The target is the phage DNA packaging protein Nu1 from an unclassified Methylobacterium.

Target sequence: MTEVVSRNDLANQLGVSLPTVDSWVRRGCPILKPGRRGVAAQFDLRAVRGWVERYISTGRVVRHEGQTFQLPSNEQALLVKAFGHLIKEHYSRIAEAAFAMGLTSKQIFALEYVSATHIGECMADYLAENGISDFVMDRYNKPNTEPDWDRVAAMRGEAYDHDDFERYFNEVQERIVRLPRTGEA

Starting minibinder sequence: MSEELNREYVRLNEEIDELLLKIVSGESPDNAALVRRKKEAEARLDRVADLLVEAYKREQAEAR

Here is the predicted structure of the unmutated complex.
């Protein structure tokens, strides 16, 4: 029997952040039905569990065929901390700029999230291409590095509505999936 | 001190991965408890990482 879960339910059941789930998807984690027009993406929990198990078992080196290097713990810690700080600062600066540009709260949420996810993906890909496989991307995609959703909504005098954002975000993700990525040929 | 911090950092990363594997297996009767343990280990790892960065900074300052 296939157990179908939403993106949010998947994150909650596995005890990971939404950015981590999205990172997994971009690295090949299977989606049963992609999100569309306010409908959340659907995942086959069994397929996801299988993929995650393989992903961890390979040391998170899914695409790298060459030599890998182990970073000393202090260098890895510094890298994780620096990247977490960068993402947190990015959220703050993008929200203020987007607000000044007249974007709605949902547009700001989507912009912050998509841009931070792409930055993180680019970093992780670069490290993997250079053999640094022990950088654990999940460690900087923690809940405390997510956007301050309540603060962003409050800039417009609103309260954060997670379900409303998720519906909008699924529409945005569908459009983004169709766009060519920087550096792809 | 740095050696002890290095061992703890590695151990916590391994523990977090082991907990996630148990969670994804779906075999545990109490996944909520596993999730709580994983989050606790992540918080500890975050603290160890701070200490590693501080130790690294101290070592660099002394090397000058």
């Amino acid at each position: 029997m296939t157990e179908v879960v939403s993106r949010n339910d998947l994150a909650n059941q596995l005890g990971v952040s939404l950015p981590t789930v999205d990172s997994w998807v971009r690295r090949g984690c299977p989606i049963l039905k992609p999100g569309r027009r306010g409908v959340a993406a659907q995942f086959d929990l069994r397929a996801v569990r299988g993929w995650v198990e393989r992903y961890i078992s390979t040391g998170r080196v899914v695409r790298h065929e060459g030599q890998t290097f182990q970073l000393p713990s202090n260098e890895q810690a510094l890298l994780v901390k620096a990247f977490g700080h960068l993402i947190k600062e990015h959220y703050s600066r993008i929200a203020e700029a987007a607000f000044a540009m007249g974007l709605t709260s949902k547009q700001i949420f989507a912009l912050e999230y998509v841009s931070a996810t792409h930055i993180g993906e680019c970093m992780a890909d670069y490290l993997a291409e250079n053999g640094i496989s022990d950088f654990v991307m999940d460690r900087y995609n923690k809940p405390n590095t997510e956007p301050d959703w309540d603060r962003v909504a409050a800039m417009r005098g609103e309260a954060y509505d997670h379900d409303d954002f998720e519906r909008y975000f699924n529409e945005v993700q569908e459009r983004i999936v169709r766009l060519p990525r920087t550096g792809e040929a | 001190m740095s050696e002890e911090l290095n061992r703890e950092y590695v151990r916590l990363n391994e523990e977090i991965d082991e907990l996630l594997l148990k969670i994804v297996s779906g075999e545990s009767p109490d996944n909520a408890a596993l999730v709580r343990r994983k989050k606790e280990a992540e918080a500890r790892l975050d603290r160890v990482a701070d200490l590693l960065v501080e130790a690294y900074k101290r070592e660099q300052a002394e090397a000058r």

All structures are computer models, and every effect on binding is predicted from them rather than measured.

For the Y9F+L45R design, we expect binding far weaker than that of the starting binder. Y9, on the binder's first helix, lies against target S73, Q76 and A77 and hydrogen bonds to Q76, while L45, on the second, grazes target R139. Phenylalanine lacks the hydroxyl, and arginine may bring positive charge near R139. Either could hurt, but the edited binder cannot be placed reliably enough to tell.

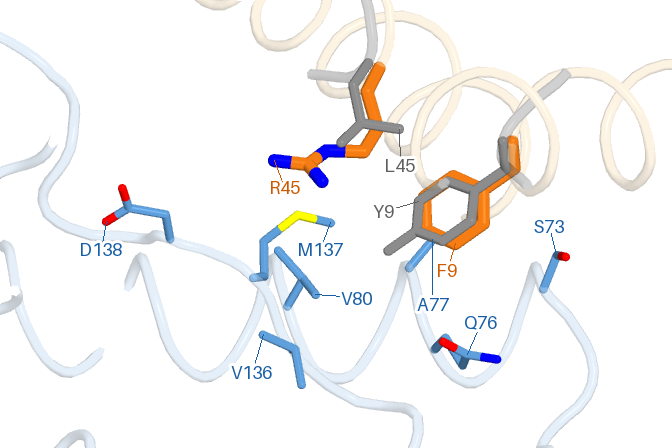
Y9F+L45R near target S73, Q76, A77 and D138, with old side chains in gray, new ones in orange and target residues in blue. Only one of the repeated predictions is pictured each time, with dashes for its possible hydrogen bonds; the text goes by what most predictions agree on, which may be fewer bonds.

Carrying N6D+V53I, the binder is predicted to bind better, and this becomes the working design. D6 adds a hydrogen bond to target S73, which asparagine only rested against. The longer I53 keeps valine's contacts with target A77 and L78 and reaches K81, although binder L52 loses A77. Either edit could supply the gain.

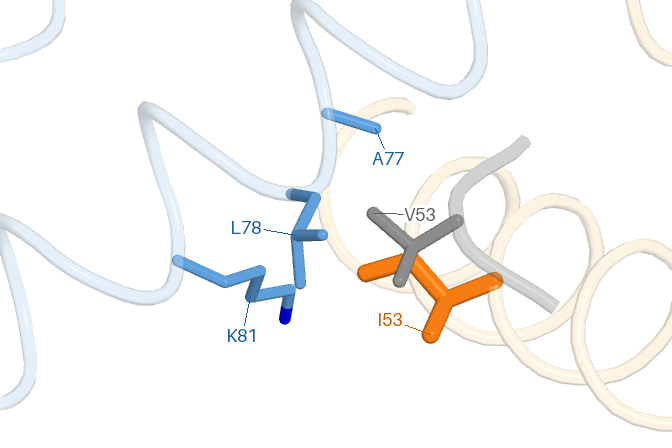
V53I beside target A77, L78 and K81.

Adding N13L+L52Y should make binding much weaker. Leucine cannot form the side-chain hydrogen bond that binder N13 makes to target R139, and tyrosine may be too bulky where L52 meets target S73 and N74. No dependable complex emerges, so both explanations are tentative.

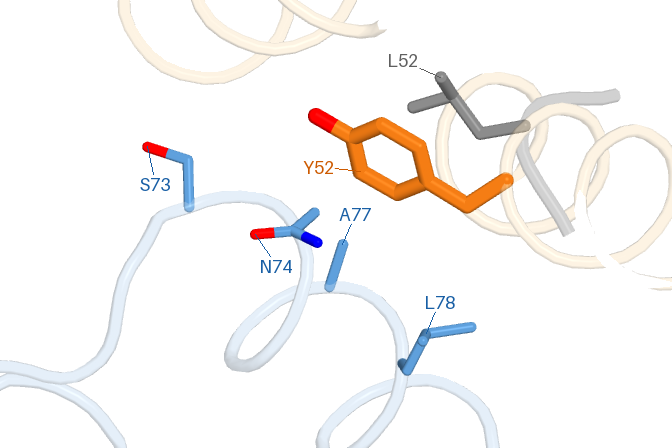
L52Y beside target S73, N74, A77 and L78.

The predicted affinity with L45N+I53L trails that of the working design. L53 touches the same target residues as isoleucine, while N45 gives up leucine's light contact with target R139. Elsewhere, binder I16 loses R139 and binder N31 gains a hydrogen bond to target R49. Reduced nonpolar cover of R139 may explain the decline.

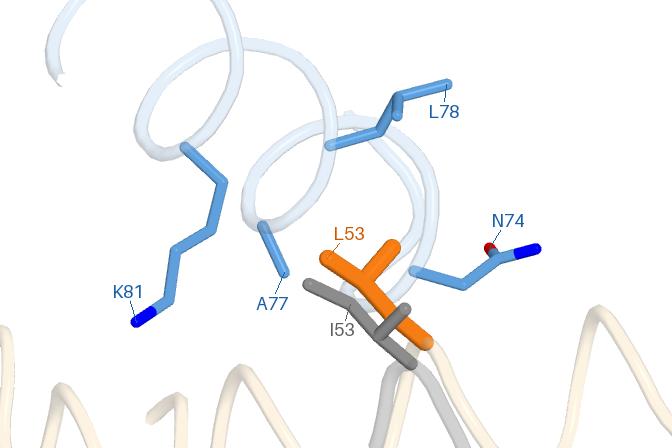
I53L among target N74, A77, L78 and K81.

With D6A+I16T+V35I+E42D, we expect weaker binding. A6 hydrogen bonds to target S73 only through the backbone, and the smaller T16 loses isoleucine's packing on target R139. I35 still meets target G15, and D42 keeps a salt bridge to target K142. Binder N31 and K38 also lose hydrogen bonds to the target backbone at Q13 and G15, and binder A49 leaves target A77. No single edit can be blamed.

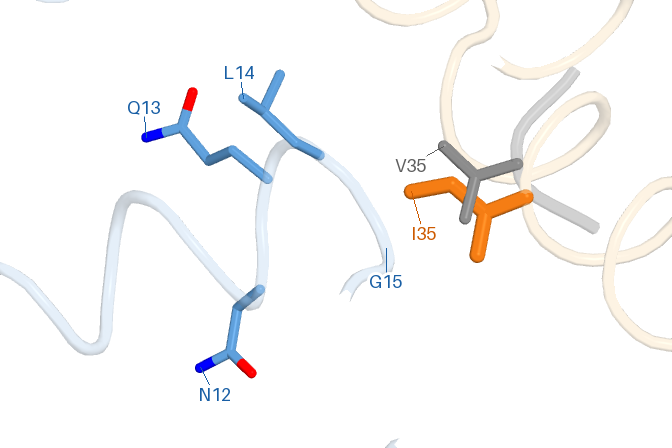
V35I next to target N12, Q13, L14 and G15.

Carrying I16W+D46Y, the binder is predicted to bind far worse. W16 spreads from target R139 onto V136 and D138, and Y46 lies against target V80, K81, Y140, K142 and P143. The salt bridge from D46 to K81 is gone, however, and binder Y9 shifts from target A77 toward Y140. The broader contact apparently fails to repay the lost charge pairing or the cost of fitting large rings.

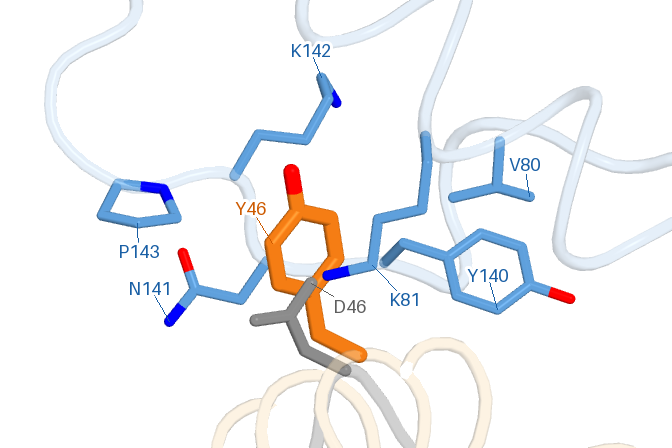
D46Y among target V80, K81, Y140, K142 and P143.

Adding K39H+Y56F should tighten binding, and both edits enter the working design. Binder K39 has no consistent partner, whereas histidine settles against G15 in a target loop. F56 only brushes target N74, on which tyrosine packed. The new loop contact is a plausible source of the gain, though the edits are not separated.

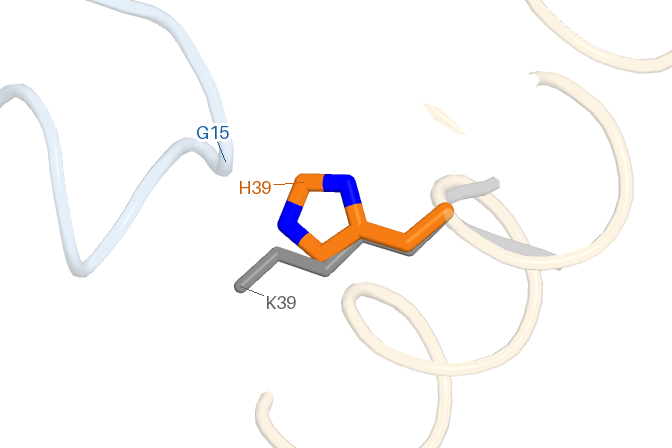
K39H beside target G15.

The predicted affinity with L20F+F56Y about equals that of the working design, which is retained. Binder L20 sits on target V52 and I56, and phenylalanine extends across this hydrophobic patch to V16 and W24. Y56 recovers its packing on target N74. Meanwhile binder N13 loses its backbone hydrogen bond to target R139, and binder D17 its salt bridge to target R60, so gains and losses may cancel.

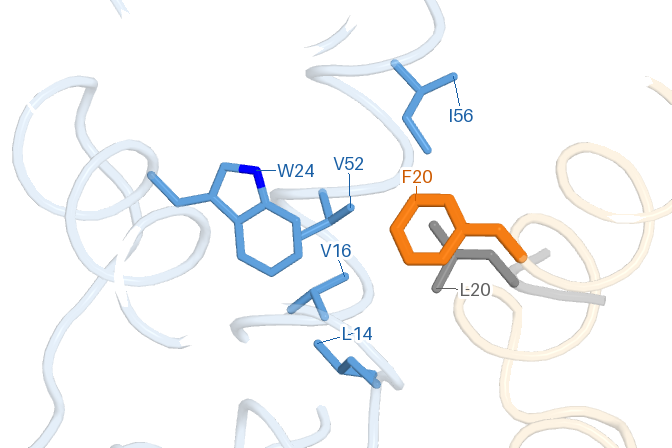
L20F against target L14, V16, W24, V52 and I56.

For the Y9N+D50E design, we expect weaker binding than for the working design. N9 hydrogen bonds to target S73 and Q76 but gives up the ring's packing on Q76 and A77, and binder I16 loses target R139. E50 preserves the salt bridge to target K81, which makes the missing ring the likelier cause.

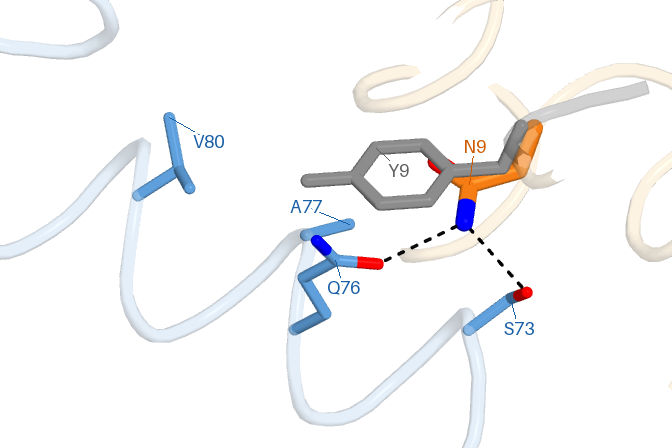
Y9N beside target S73, Q76, A77 and V80.

Carrying N13Q+L20I, the binder is predicted to bind worse. The longer amide at position 13 hydrogen bonds to target Q76 and Y140 in place of R139. I20, branched close to the backbone, loses target V52 and scarcely reaches I56. Both edits disturb existing contacts, and the new hydrogen bonds do not appear to compensate.

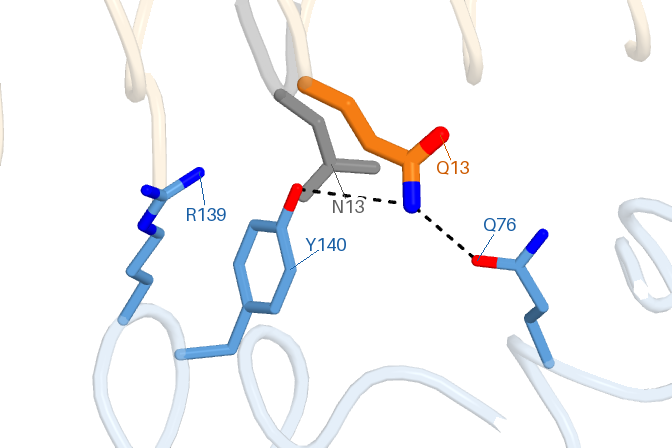
N13Q near target Q76, R139 and Y140.

Adding D6P+E14K+L20F+A33G should make binding tighter, and all are carried into the working design. P6 holds target S73 through a backbone hydrogen bond, while positions 14 and 33 make no lasting target contact before or after. F20 again covers target V16, W24, V52 and I56, with the same polar losses at binder N13 and D17. Because L20F gave no net gain alongside F56Y, its value may depend on context, or the other edits may contribute.

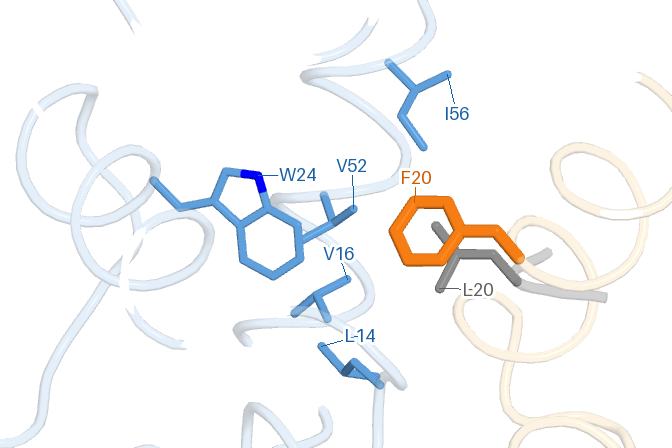
L20F in the patch formed by target L14, V16, W24, V52 and I56.

The predicted affinity with K38N+E42D falls far below that of the working design. Binder K38 hydrogen bonds to the backbone of target G15 and forms a salt bridge with target D138; the short, neutral asparagine does neither. D42 withdraws from the like charge of D138 but finds no partner. Losing the lysine's link between these target segments probably outweighs any relief.

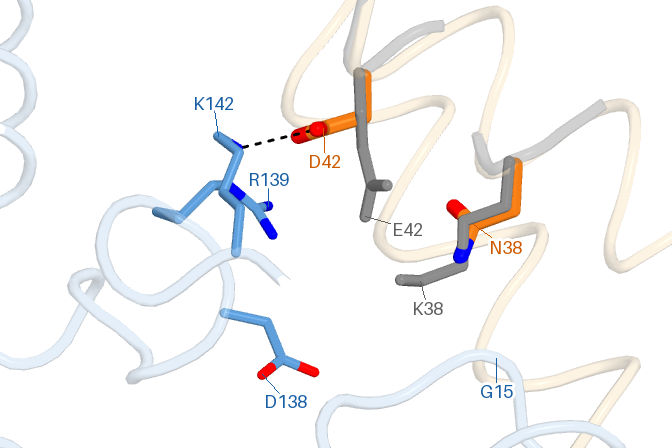
K38N+E42D near target G15, D138, R139 and K142.

For the P6L+V35F+L45V+L52N design, we expect much weaker binding, and the model finds no convincing placement. Binder V35 lies against target G15, where a ring may not fit. The other edits remove the proline at target S73, shorten the leucine near target R139 and make polar the leucine resting on S73. Their effects cannot be disentangled.

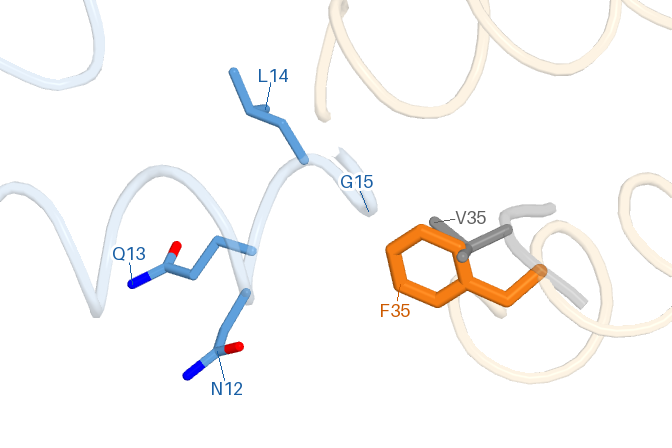
V35F next to target N12, Q13, L14 and G15.

Carrying F20Y+E42K, the binder is predicted to bind far worse. K42 turns the like-charge approach to target D138 into a salt bridge and hydrogen bonds to its backbone. Y20, however, keeps only target V16 and I56, losing W24 and V52, and binder V24 slips off target R49. The hydroxyl is probably unwelcome in this hydrophobic patch, although a cost from K42 cannot be excluded.

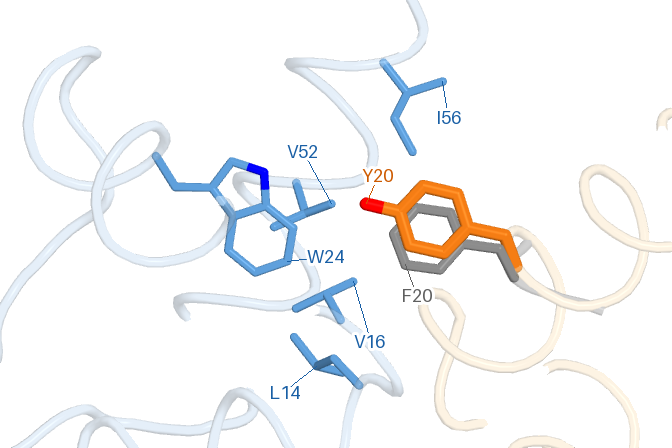
F20Y against target L14, V16, W24, V52 and I56.

Adding Y9M+L21V+E42Q+D46A should weaken binding. M9 keeps tyrosine's packing partners and adds target Y140, while Q42 hydrogen bonds to the backbone of target D138 and leans on R139. But V21 no longer reaches target I56, A46 cannot pair with target K81, and binder K38 loses its salt bridge to D138. These losses plausibly outweigh the additions.

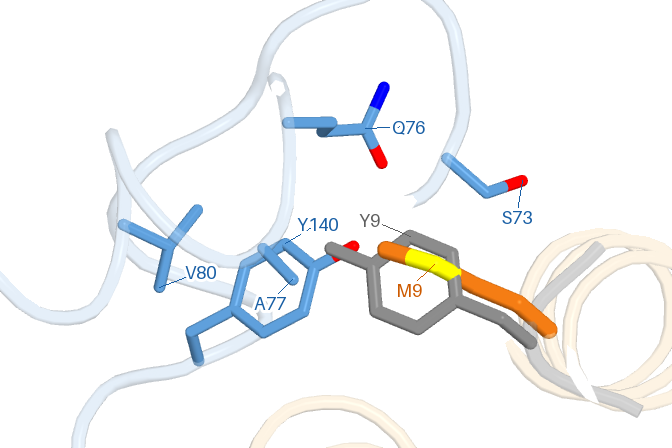
Y9M beside target S73, Q76, A77, V80 and Y140.

The best design overall is the one reached with D6P+E14K+L20F+A33G. It differs from the start by N6P+E14K+L20F+A33G+K39H+V53I+Y56F, has a confidently modelled interface and is predicted to bind far better than the starting binder.

Final sequence: MSEELPREYVRLNKEIDELFLKIVSGESPDNAGLVRRKHEAEARLDRVADLLIEAFKREQAEAR

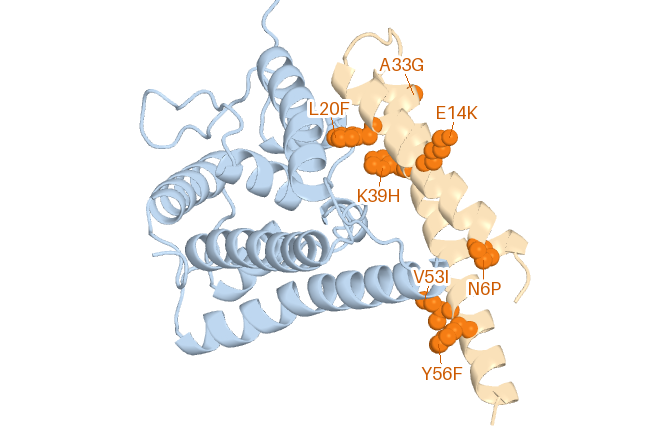
The final complex, with the target in pale blue, the binder in pale orange and side chains that differ from the start as orange spheres.

The predictions favor a binder that covers two largely nonpolar areas of this target, although edits came in groups and each positional preference is an inference. The patch of target V16, W24, V52 and I56 suits phenylalanine or leucine at binder position 20, flanked by L21, I23 and V24. The target helix running from S73 to K81 suits tyrosine at position 9, leucine at 52 and isoleucine at 53, with proline or aspartate at 6.

Around these areas, the models favor specific polar partners: binder N13 and D17 for target R139, acidic residues at 46 and 50 for target K81, and the long, positive K38 for target D138 and the G15 backbone. Binder V35 and H39 rest on that same glycine.

The predictions argue against a hydroxyl or a branch near the backbone at position 20, shortening K38, neutralizing D46, replacing N13 or L45, and placing large rings at 16, 35, 46 or 52. Even binder E42, despite its like-charge neighbor, is not replaced in any improved design. Added contacts seldom bring a predicted gain here when established packing or salt bridges are lost along the way.